The starting design was an 83-residue minibinder with three helices, modelled against a HEPN domain-containing protein.

Target sequence: MEMHILSATDHQTGYFKRFVQSLVDKFQPLQLFCFAKTKVLTETTGCFKDHQNSHYSNYSLLMVTETATRIDHEVQEFSNTYYQHGRIGIICQGQESILAAIKANNRFFMTVYTTGQLLYSRDGMGNFDFMEKFIPTQSAKKAQKHYHHRMPLAEGFLRGAGECLSKEDYNVSTFMLHQVVEQCCILVVRVHIAYRTEVHNLLRMLRLCTAFSEKPLQTFLSGNPEDERLFNLLMKSYSGSRYGEGFKVSAQDANHLYNRVSAFVDLVKEMCLAKIEELEHEALVYKELKGESELKIDEA

Starting binder sequence: MTEDEALDILFSKLSEEQLIEFPRIFFKFLDLIDDDDDDDDDDDDDGGDEFYEAMQRAFVAAAAAAEGNDPDEAIRILREAAS

Modelled complex:
């Protein structure tokens, strides 16, 4: 079922198109793709409130760069400064790395190049017509390896955070929780879209997850100020705990974060196991179709 | 000794400063494993995670050192394995 209350989308699309032009002018990418778009429509009614329909769009973009130079921070900062009509998350990748990944049957880049929305191409054409088709037979096995390697470690560090909490080492406990969330974000992105994250900022990774699910981000940021305060404590714990600065986490906040991160680990586990099952099914369907085609050829 | 048992020992024996350093060393191992998986090994070698097995051996050795009340040796073992 689709929602069709989008009468303001012409203005939102216009803002986005102008931003894209500014982005291209500033950074001169080889290509720019949109691989996810989320539209949020909010209606407020009541006799004591202004009646408003509100609308914003969030975009997930891939910027293809000529060199491997890391410009992710500069590009994202530009986006945050110059696009005020929603959120735009941009990942950057050098063309040479992408072509190597496509040759190696990488699910993310092959999917974006074949089914993503091309927003800009410097040469006006891509070499998409010559790209090999994605072969889904190994996706589940690769996802299972990532899950096997990272999930038990994330759970182990969660236990470690719990031990630090019981010893009233609240700063160290919160630092370990940061590590748990970082590893779970790396894992859940890798399993769901086969993208190897290059930037491990928690907020940016959680926002990247919105390309396939809002649930990871919503675990930490549901729109209330207390969630924002707690999440900021979690984000700051990496550097604050390391140097013994004036950074302090209260017992109450450490316990709240522990419970929140525990719920996040459970969510990530559930999401990854479900996705691995889906990938296993896709591999079986592909093999059955290929087997039927080969049998018909042999009979001829 | 299981990886979970080794982690529990390390968490109980390492100092606050070592508990901050330990995850960075350890996740360097995981980055190496991720690089190996990206090579898309055609032979489907389910037991061919040599980096992962090396990581597990380093964990067990580091946990044994920490259990023997030598947490500095535990960290040294992990640093060497990740190099």
């Amino acid at each position: 079922m689709e929602m069709h209350i989008l009468s303001a989308t012409d203005h939102q699309t216009g803002y986005f198109k102008r931003f894209v032009q500014s982005l291209v002018d500033k950074f001169q990418p080889l290509q720019l793709f949109c691989f996810a778009k989320t539209k949020v429509l909010t209606e407020t009614t009541g006799c004591f409130k202004d009646h408003q329909n509100s609308h914003y769009s969030n975009y997930s973009l891939l910027m293809v760069t000529e060199t491997a130079t890391r410009i992710d921070h500069e590009v994202q900062e530009f986006s945050n400064t110059y696009y005020q009509h929603g959120r735009i998350g941009i990942i950057c990748q050098g063309q040479e790395s992408i072509l190597a990944a496509i040759k190696a049957n990488n699910r993310f880049f092959m999917t974006v190049y074949t089914t993503g929305q091309l927003l800009y191409s410097r040469d006006g054409m891509g070499n998409f017509d010559f790209m090999e088709k994605f072969i889904p037979t190994q996706s589940a096995k690769k996802a299972q390896k990532h899950y096997h390697h990272r999930m038990p470690l994330a759970e182990g560090f969660l236990r470690g955070a719990g031990e630090c909490l019981s010893k009233e080492d609240y700063n160290v406990s919160t630092f370990m929780l940061h590590q748990v969330v970082e590893q779970c974000c790396i894992l859940v992105v890798r399993v769901h879209i086969a993208y190897r994250t290059e930037v491990h900022n928690l907020l940016r990774m959680l926002r990247l997850c919105t390309a396939f699910s809002e649930k990871p981000l919503q675990t930490f940021l549901s729109g209330n100020p207390e969630d924002e305060r707690l999440f900021n404590l979690l984000m700051k714990s990496y550097s604050g705990s390391r140097y013994g600065e004036g950074f302090k986490v209260s017992a109450q906040d450490a316990n709240h974060l522990y419970n929140r991160v525990s719920a996040f680990v459970d969510l990530v586990k559930e999401m990854c196991l479900a996705k691995i099952e889906e990938l296993e099914h896709e591999a079986l369907v592909y093999k059955e179709l290929k087997g039927e085609s080969e049998l018909k050829i042999d009979e001829a | 000794m299981t990886e979970d048992e080794a982690l529990d020992i390390l968490f109980s024996k390492l100092s606050e400063e070592q508990l901050i350093e330990f995850p960075r060393i350890f996740f360097k191992f995981l980055d190496l494993i991720d690089d190996d998986d990206d090579d898309d090994d055609d032979d489907d070698d389910d037991g061919g995670d040599e980096f992962y097995e090396a990581m597990q051996r380093a964990f067990v050795a580091a946990a044994a050192a920490a259990e023997g009340n030598d947490p500095d040796e535990a960290i040294r073992i992990l640093r060497e394995a990740a190099s």

The binder's second helix lay along a largely helical face of the target. Its L19, I20, F22, P23, F26, F27 and L30, joined by F11 from the first helix, covered a nonpolar patch built around the target's L153, F157, V172, F175 and M176. Around this patch, binder aspartates formed salt bridges with the target's K142, K145, R150, R159, R190 and R196.

Nothing was measured in a lab: every structure and outcome here is a computer prediction. Each mutant was made from the best design so far, called the baseline, and compared with it. Throughout, residues numbered above 100 belong to the target and the rest to the binder.

## Mutant 1: L19I

The binder's L19, in the second helix, rested against the target's V172 and M176. L19I underperformed the starting design in silico by a wide margin and was dropped.

The mutant could not be placed on the target with confidence, so its contacts could not be read. Isoleucine is as large and as nonpolar as leucine, but it branches next to the backbone, which may have suited this helical site poorly.

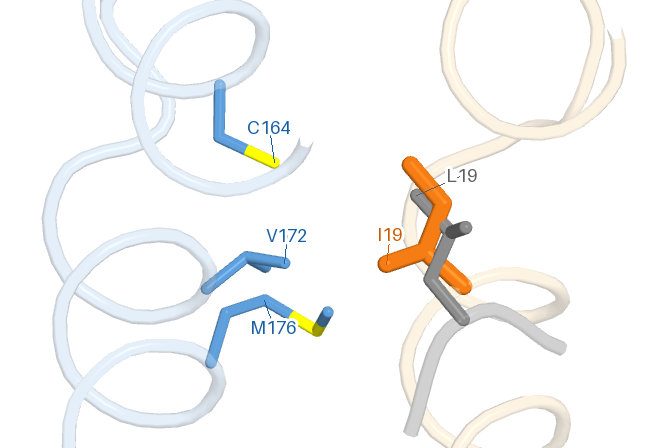
L19I near the target's C164, V172 and M176, with the old side chain in gray, the new one in orange and target residues in blue. Each close-up shows one of several predicted models, with close polar atoms joined by dashes; the description keeps to bonds found in a majority of the models.

## Mutant 2: F59M

F59, in the binder's third helix, only grazed the target's L153. In silico, F59M outperformed the starting design and became the baseline.

Methionine touched L153 just as lightly, while the binder's E3 and F26 lost their packing against it. These contacts did not explain the gain. A flexible side chain may have let the binder's helices settle together differently.

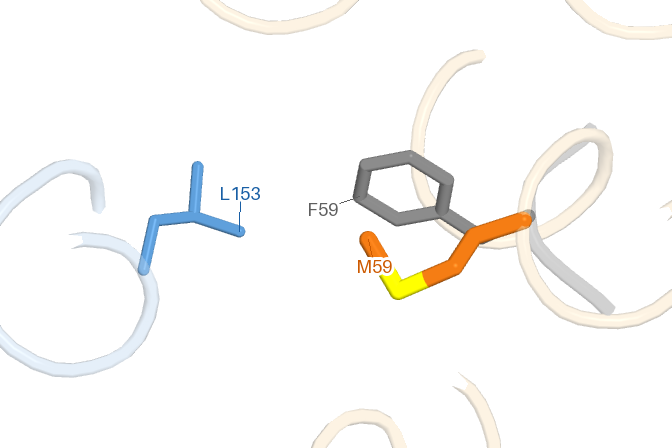
F59M beside the target's L153.

## Mutant 3: D43H

D43 sat in the binder's acidic loop, with no lasting contact with the target. D43H performed about as well as the baseline in silico and was not kept.

Histidine found no partner either. Elsewhere, the binder's D34 gained a hydrogen bond to the target's H146, to no evident benefit. Position 43 was probably too far from the surface for its charge to matter much.

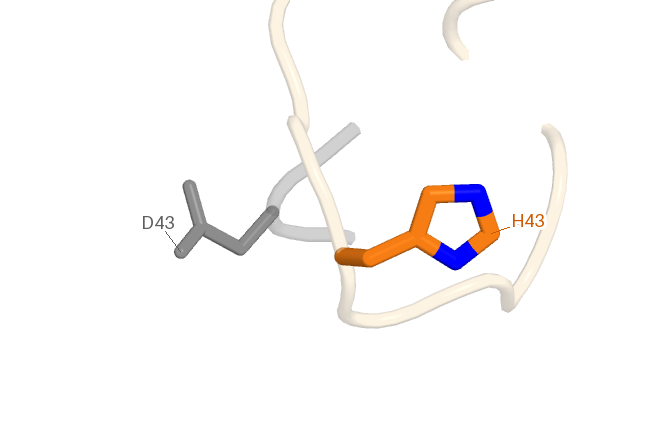
D43H, with the old binder laid onto the new pose and no target residue close enough to draw.

## Mutant 4: F11Y

From the first helix, the binder's F11 lay against the target's G156, F157, G160 and M176. Glycines have no side chain, so a ring can approach their backbone closely. F11Y underperformed in silico, and phenylalanine stayed.

Tyrosine kept all four neighbors and added a hydrogen bond to the backbone of G156, while the binder's I20 lost touch with the target's S241. The bond may not have repaid the cost of removing water from the hydroxyl and fitting it into a snug site.

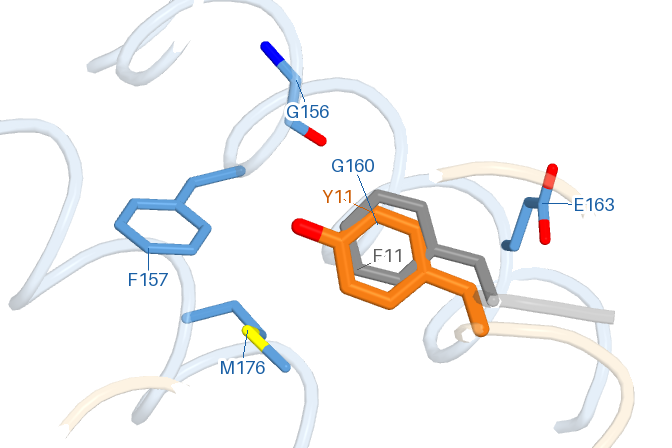
F11Y among the target's G156, F157, G160, E163 and M176.

## Mutant 5: L19R

This change put a positive charge in place of the leucine that touched the target's V172 and M176. The mutant underperformed the baseline in silico and was set aside.

Arginine still reached V172 and formed a salt bridge with the target's D169, but it lost M176 and came near the like charge of K167. The binder's F11 also lost contact with G156. Together with L19I, this suggested that the site needed both leucine's shape and its nonpolar character.

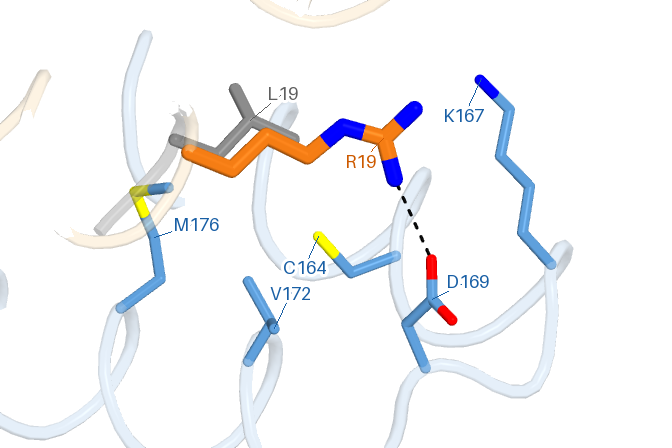
L19R with the target's K167, D169, V172 and M176.

## Mutant 6: E16Y

The binder's E16, in the second helix, touched the target's V172 and lay near D169, another negative charge. E16Y came out roughly level with the baseline in silico and was not carried forward.

Tyrosine kept the V172 contact and removed the like-charge pairing, while the binder's I20 slipped away from S241. Either these effects offset each other or neither mattered much.

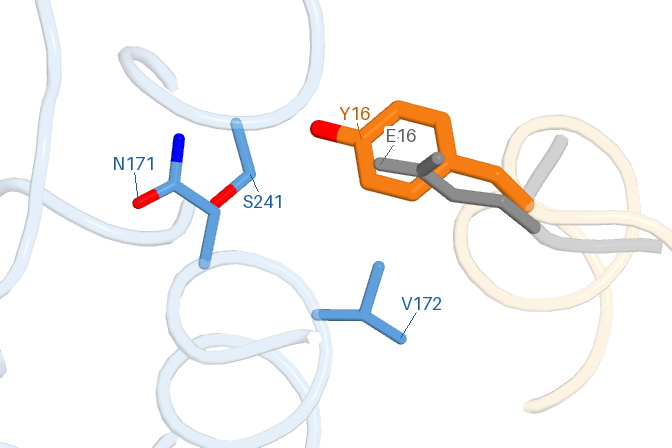
E16Y near the target's N171, V172 and S241.

## Mutant 7: I20V

In the baseline, the binder's I20 reached from the second helix to the target's V172, F175, S241 and R242. With I20V, the design underperformed in silico, so the change was discarded.

Valine, one carbon smaller, held on to F175 alone. It was probably too short to span the gap between the nonpolar patch and the target's S241 and R242.

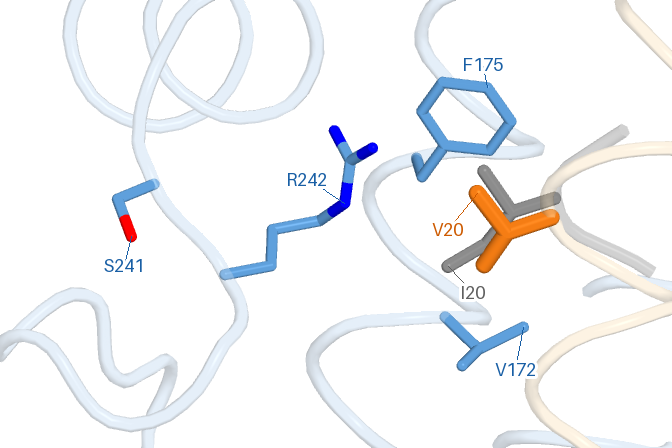
I20V facing the target's V172, F175, S241 and R242.

## Mutant 8: E3P+F11R+F22W

The binder's E3 brushed the target's P152 and L153, F11 covered G156, F157, G160 and M176, and F22 leaned on F157. The triple mutant heavily underperformed the baseline in silico, and none of its changes was kept.

No reliable placement on the target emerged. Arginine brought charge to a nonpolar site, tryptophan added bulk beside F157, and proline could have disturbed the first helix. Any of these might have contributed, but their effects could not be separated.

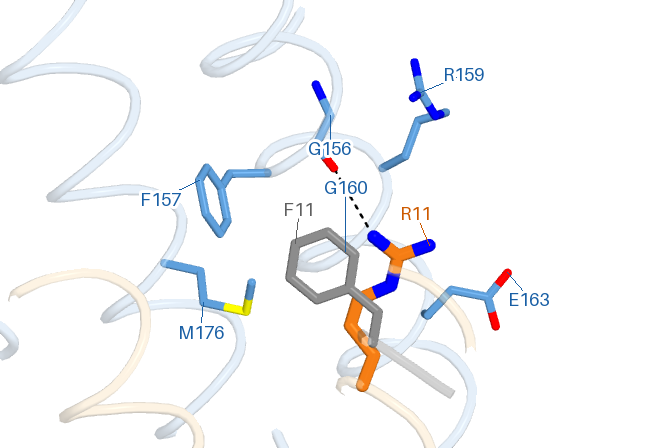
F11R, one of the three changes, near the target's G156, F157, G160 and M176.

## Mutant 9: D31S

The binder's D31, in the second helix, had paired with the target's R150 in the starting design but had no stable partner in the baseline. D31S made little difference in silico, and the baseline stood.

Serine made no lasting contact either. Other binder residues shifted: E3 and F26 regained L153 and D37 paired with K145, while I20 lost S241 and P23 lost F175. The charge at position 31 appeared dispensable.

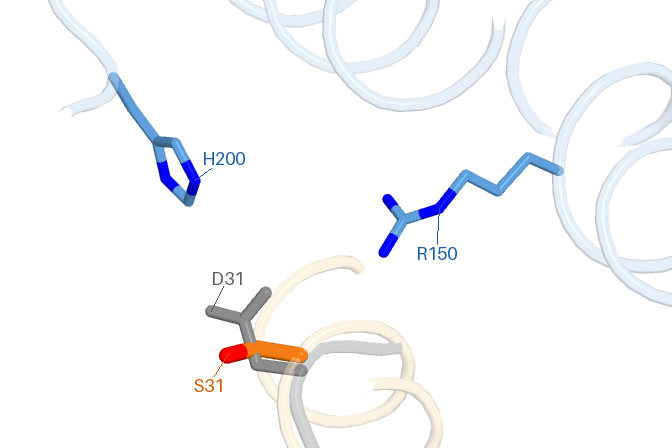
D31S near the target's R150 and H200.

## Mutant 10: D43Q

Glutamine replaced the loop aspartate D43, which had no regular contact with the target. This mutant neither outperformed nor underperformed the baseline appreciably in silico, and it was left behind.

Q43 also stayed clear of the target, although the binder's D38 gained a salt bridge with R190. As with histidine, the likely reason was that this position lay outside the interface.

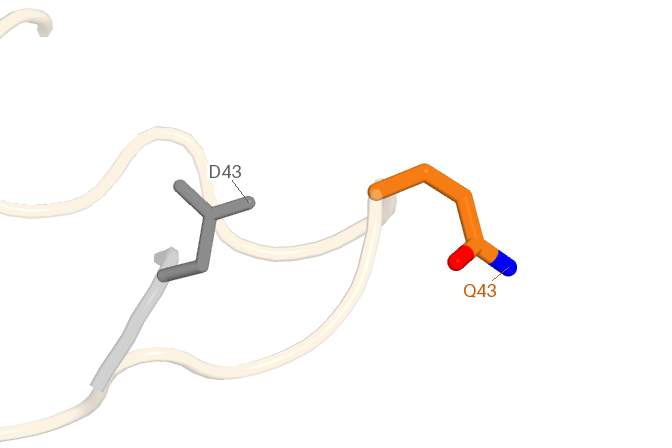
D43Q, with the old binder superimposed on the new pose and no target residue near enough to show.

## Mutant 11: I20Y

A large aromatic side chain replaced the isoleucine that touched the target's V172, F175, S241 and R242. I20Y outperformed the baseline in silico and joined F59M in the new baseline.

Tyrosine kept all four neighbors, and the binder's P23 gained contact with M176. Set beside I20V, this suggested a site that rewarded reach and surface area. A ring can lie against F175 while its hydroxyl tolerates the polar surroundings of S241 and R242.

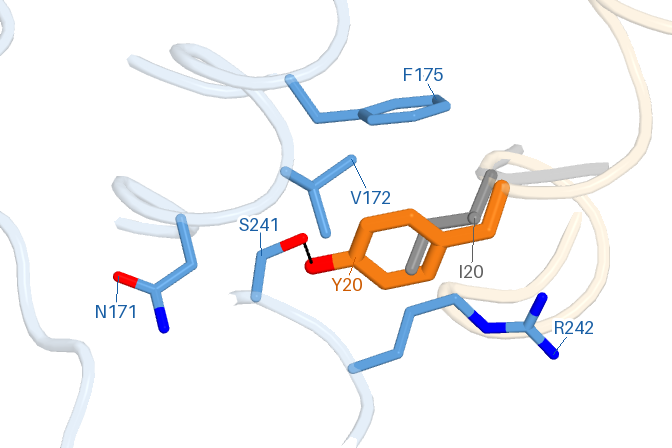
I20Y with the target's N171, V172, F175, S241 and R242.

## Mutant 12: D36Q

D36, in the acidic end of the binder's second helix, had no persistent contact with the target. The D36Q mutant outperformed in silico and took over as the baseline.

Glutamine did not engage the target either, but the neighboring D37 switched its salt bridge from the target's R190 to K145. The benefit was probably indirect. Glutamine favors helices more than aspartate does, and removing one charge from a crowded acidic run may have steadied this segment.

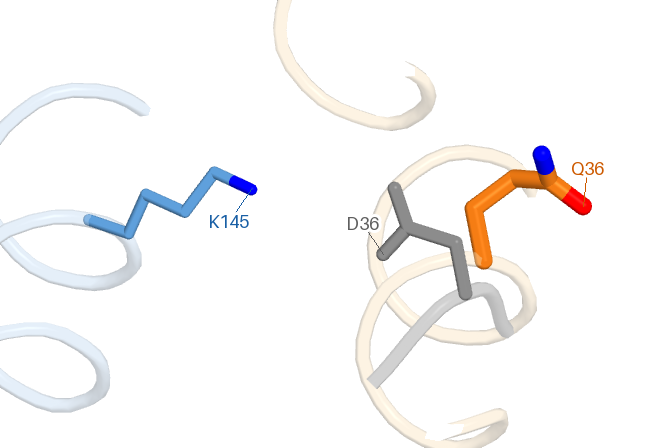
D36Q near the target's K145.

## Mutant 13: D40N

The binder's loop residue D40 lightly touched the target's A104 and K142. In silico, D40N roughly matched the baseline and was not adopted.

Asparagine, similar in size but uncharged, lost these faint contacts, while the binder's D41 moved against A104. The loop seemed able to trade one weak contact for another at little cost.

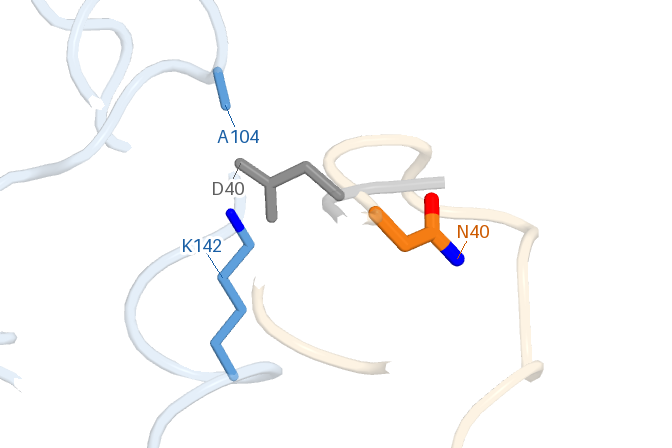
D40N beside the target's A104 and K142.

## Mutant 14: E16R+D41P+M55Q

The binder's E16 touched the target's V172, D41 in the loop had no settled partner, and M55 in the third helix lay against L153. Together, the changes outperformed the baseline in silico, and all three were kept.

R16 still touched V172, P41 made no lasting contact, and Q55 only grazed L153. The new interactions came from the binder's unchanged D42, which gained a hydrogen bond to N105, packing against Q138 and a salt bridge with K142. Proline may have stiffened the loop in a useful shape, and arginine may have suited the nearby D169, but no single change could be credited.

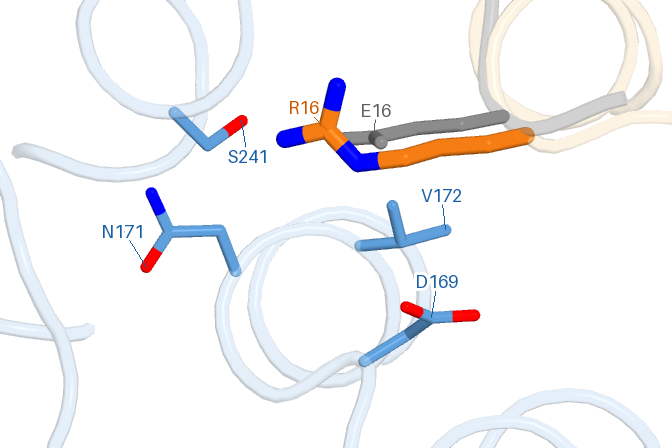
E16R, one of the three changes, near the target's D169, N171, V172 and S241.

## The resulting design

The best design carried E16R+I20Y+D36Q+D41P+M55Q+F59M. It far outperformed the starting design in silico, and its interface was predicted with confidence.

Final binder sequence: MTEDEALDILFSKLSREQLYEFPRIFFKFLDLIDDQDDDDPDDDDDGGDEFYEAQQRAMVAAAAAAEGNDPDEAIRILREAAS

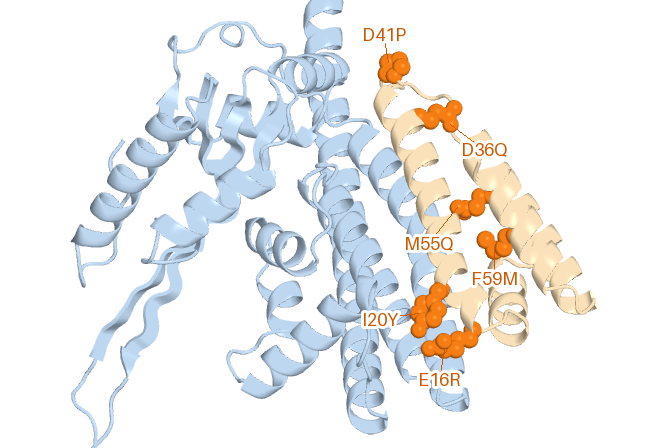
The whole final complex, with the target in pale blue, the binder in pale orange and the side chains that differ from the start as orange spheres.

## What this target wanted from a binder

The predictions favored a well-fitted nonpolar center: phenylalanine at binder position 11 against the target's F157, G160 and M176, leucine at 19 against V172, and a large side chain at 20. In the final model, Y20 covered V172, F175, S241 and R242 and hydrogen-bonded to the backbone of S241. The binder's F22, P23, F26, F27 and L30 completed the patch around L153, F157 and F175, though none was tested alone.

At the rim, the modelled interface paired acidic binder residues with the target's basic ones: D4 and D8 with R159, E17 with R242, D34, D35 and D38 with R150, R190 and R196, D37 and D49 with K145, and D42 with K142. Not every aspartate was needed, since those at 31, 40 and 43 could be replaced with little effect. Glutamine at 36 and methionine at 59 were favored despite little or no contact with the target.

The predictions argued against shrinking position 20, putting isoleucine or arginine at 19, and adding a hydroxyl at 11. At positions 11 and 19, even a new hydrogen bond or salt bridge did not make up for replacing the original nonpolar side chain.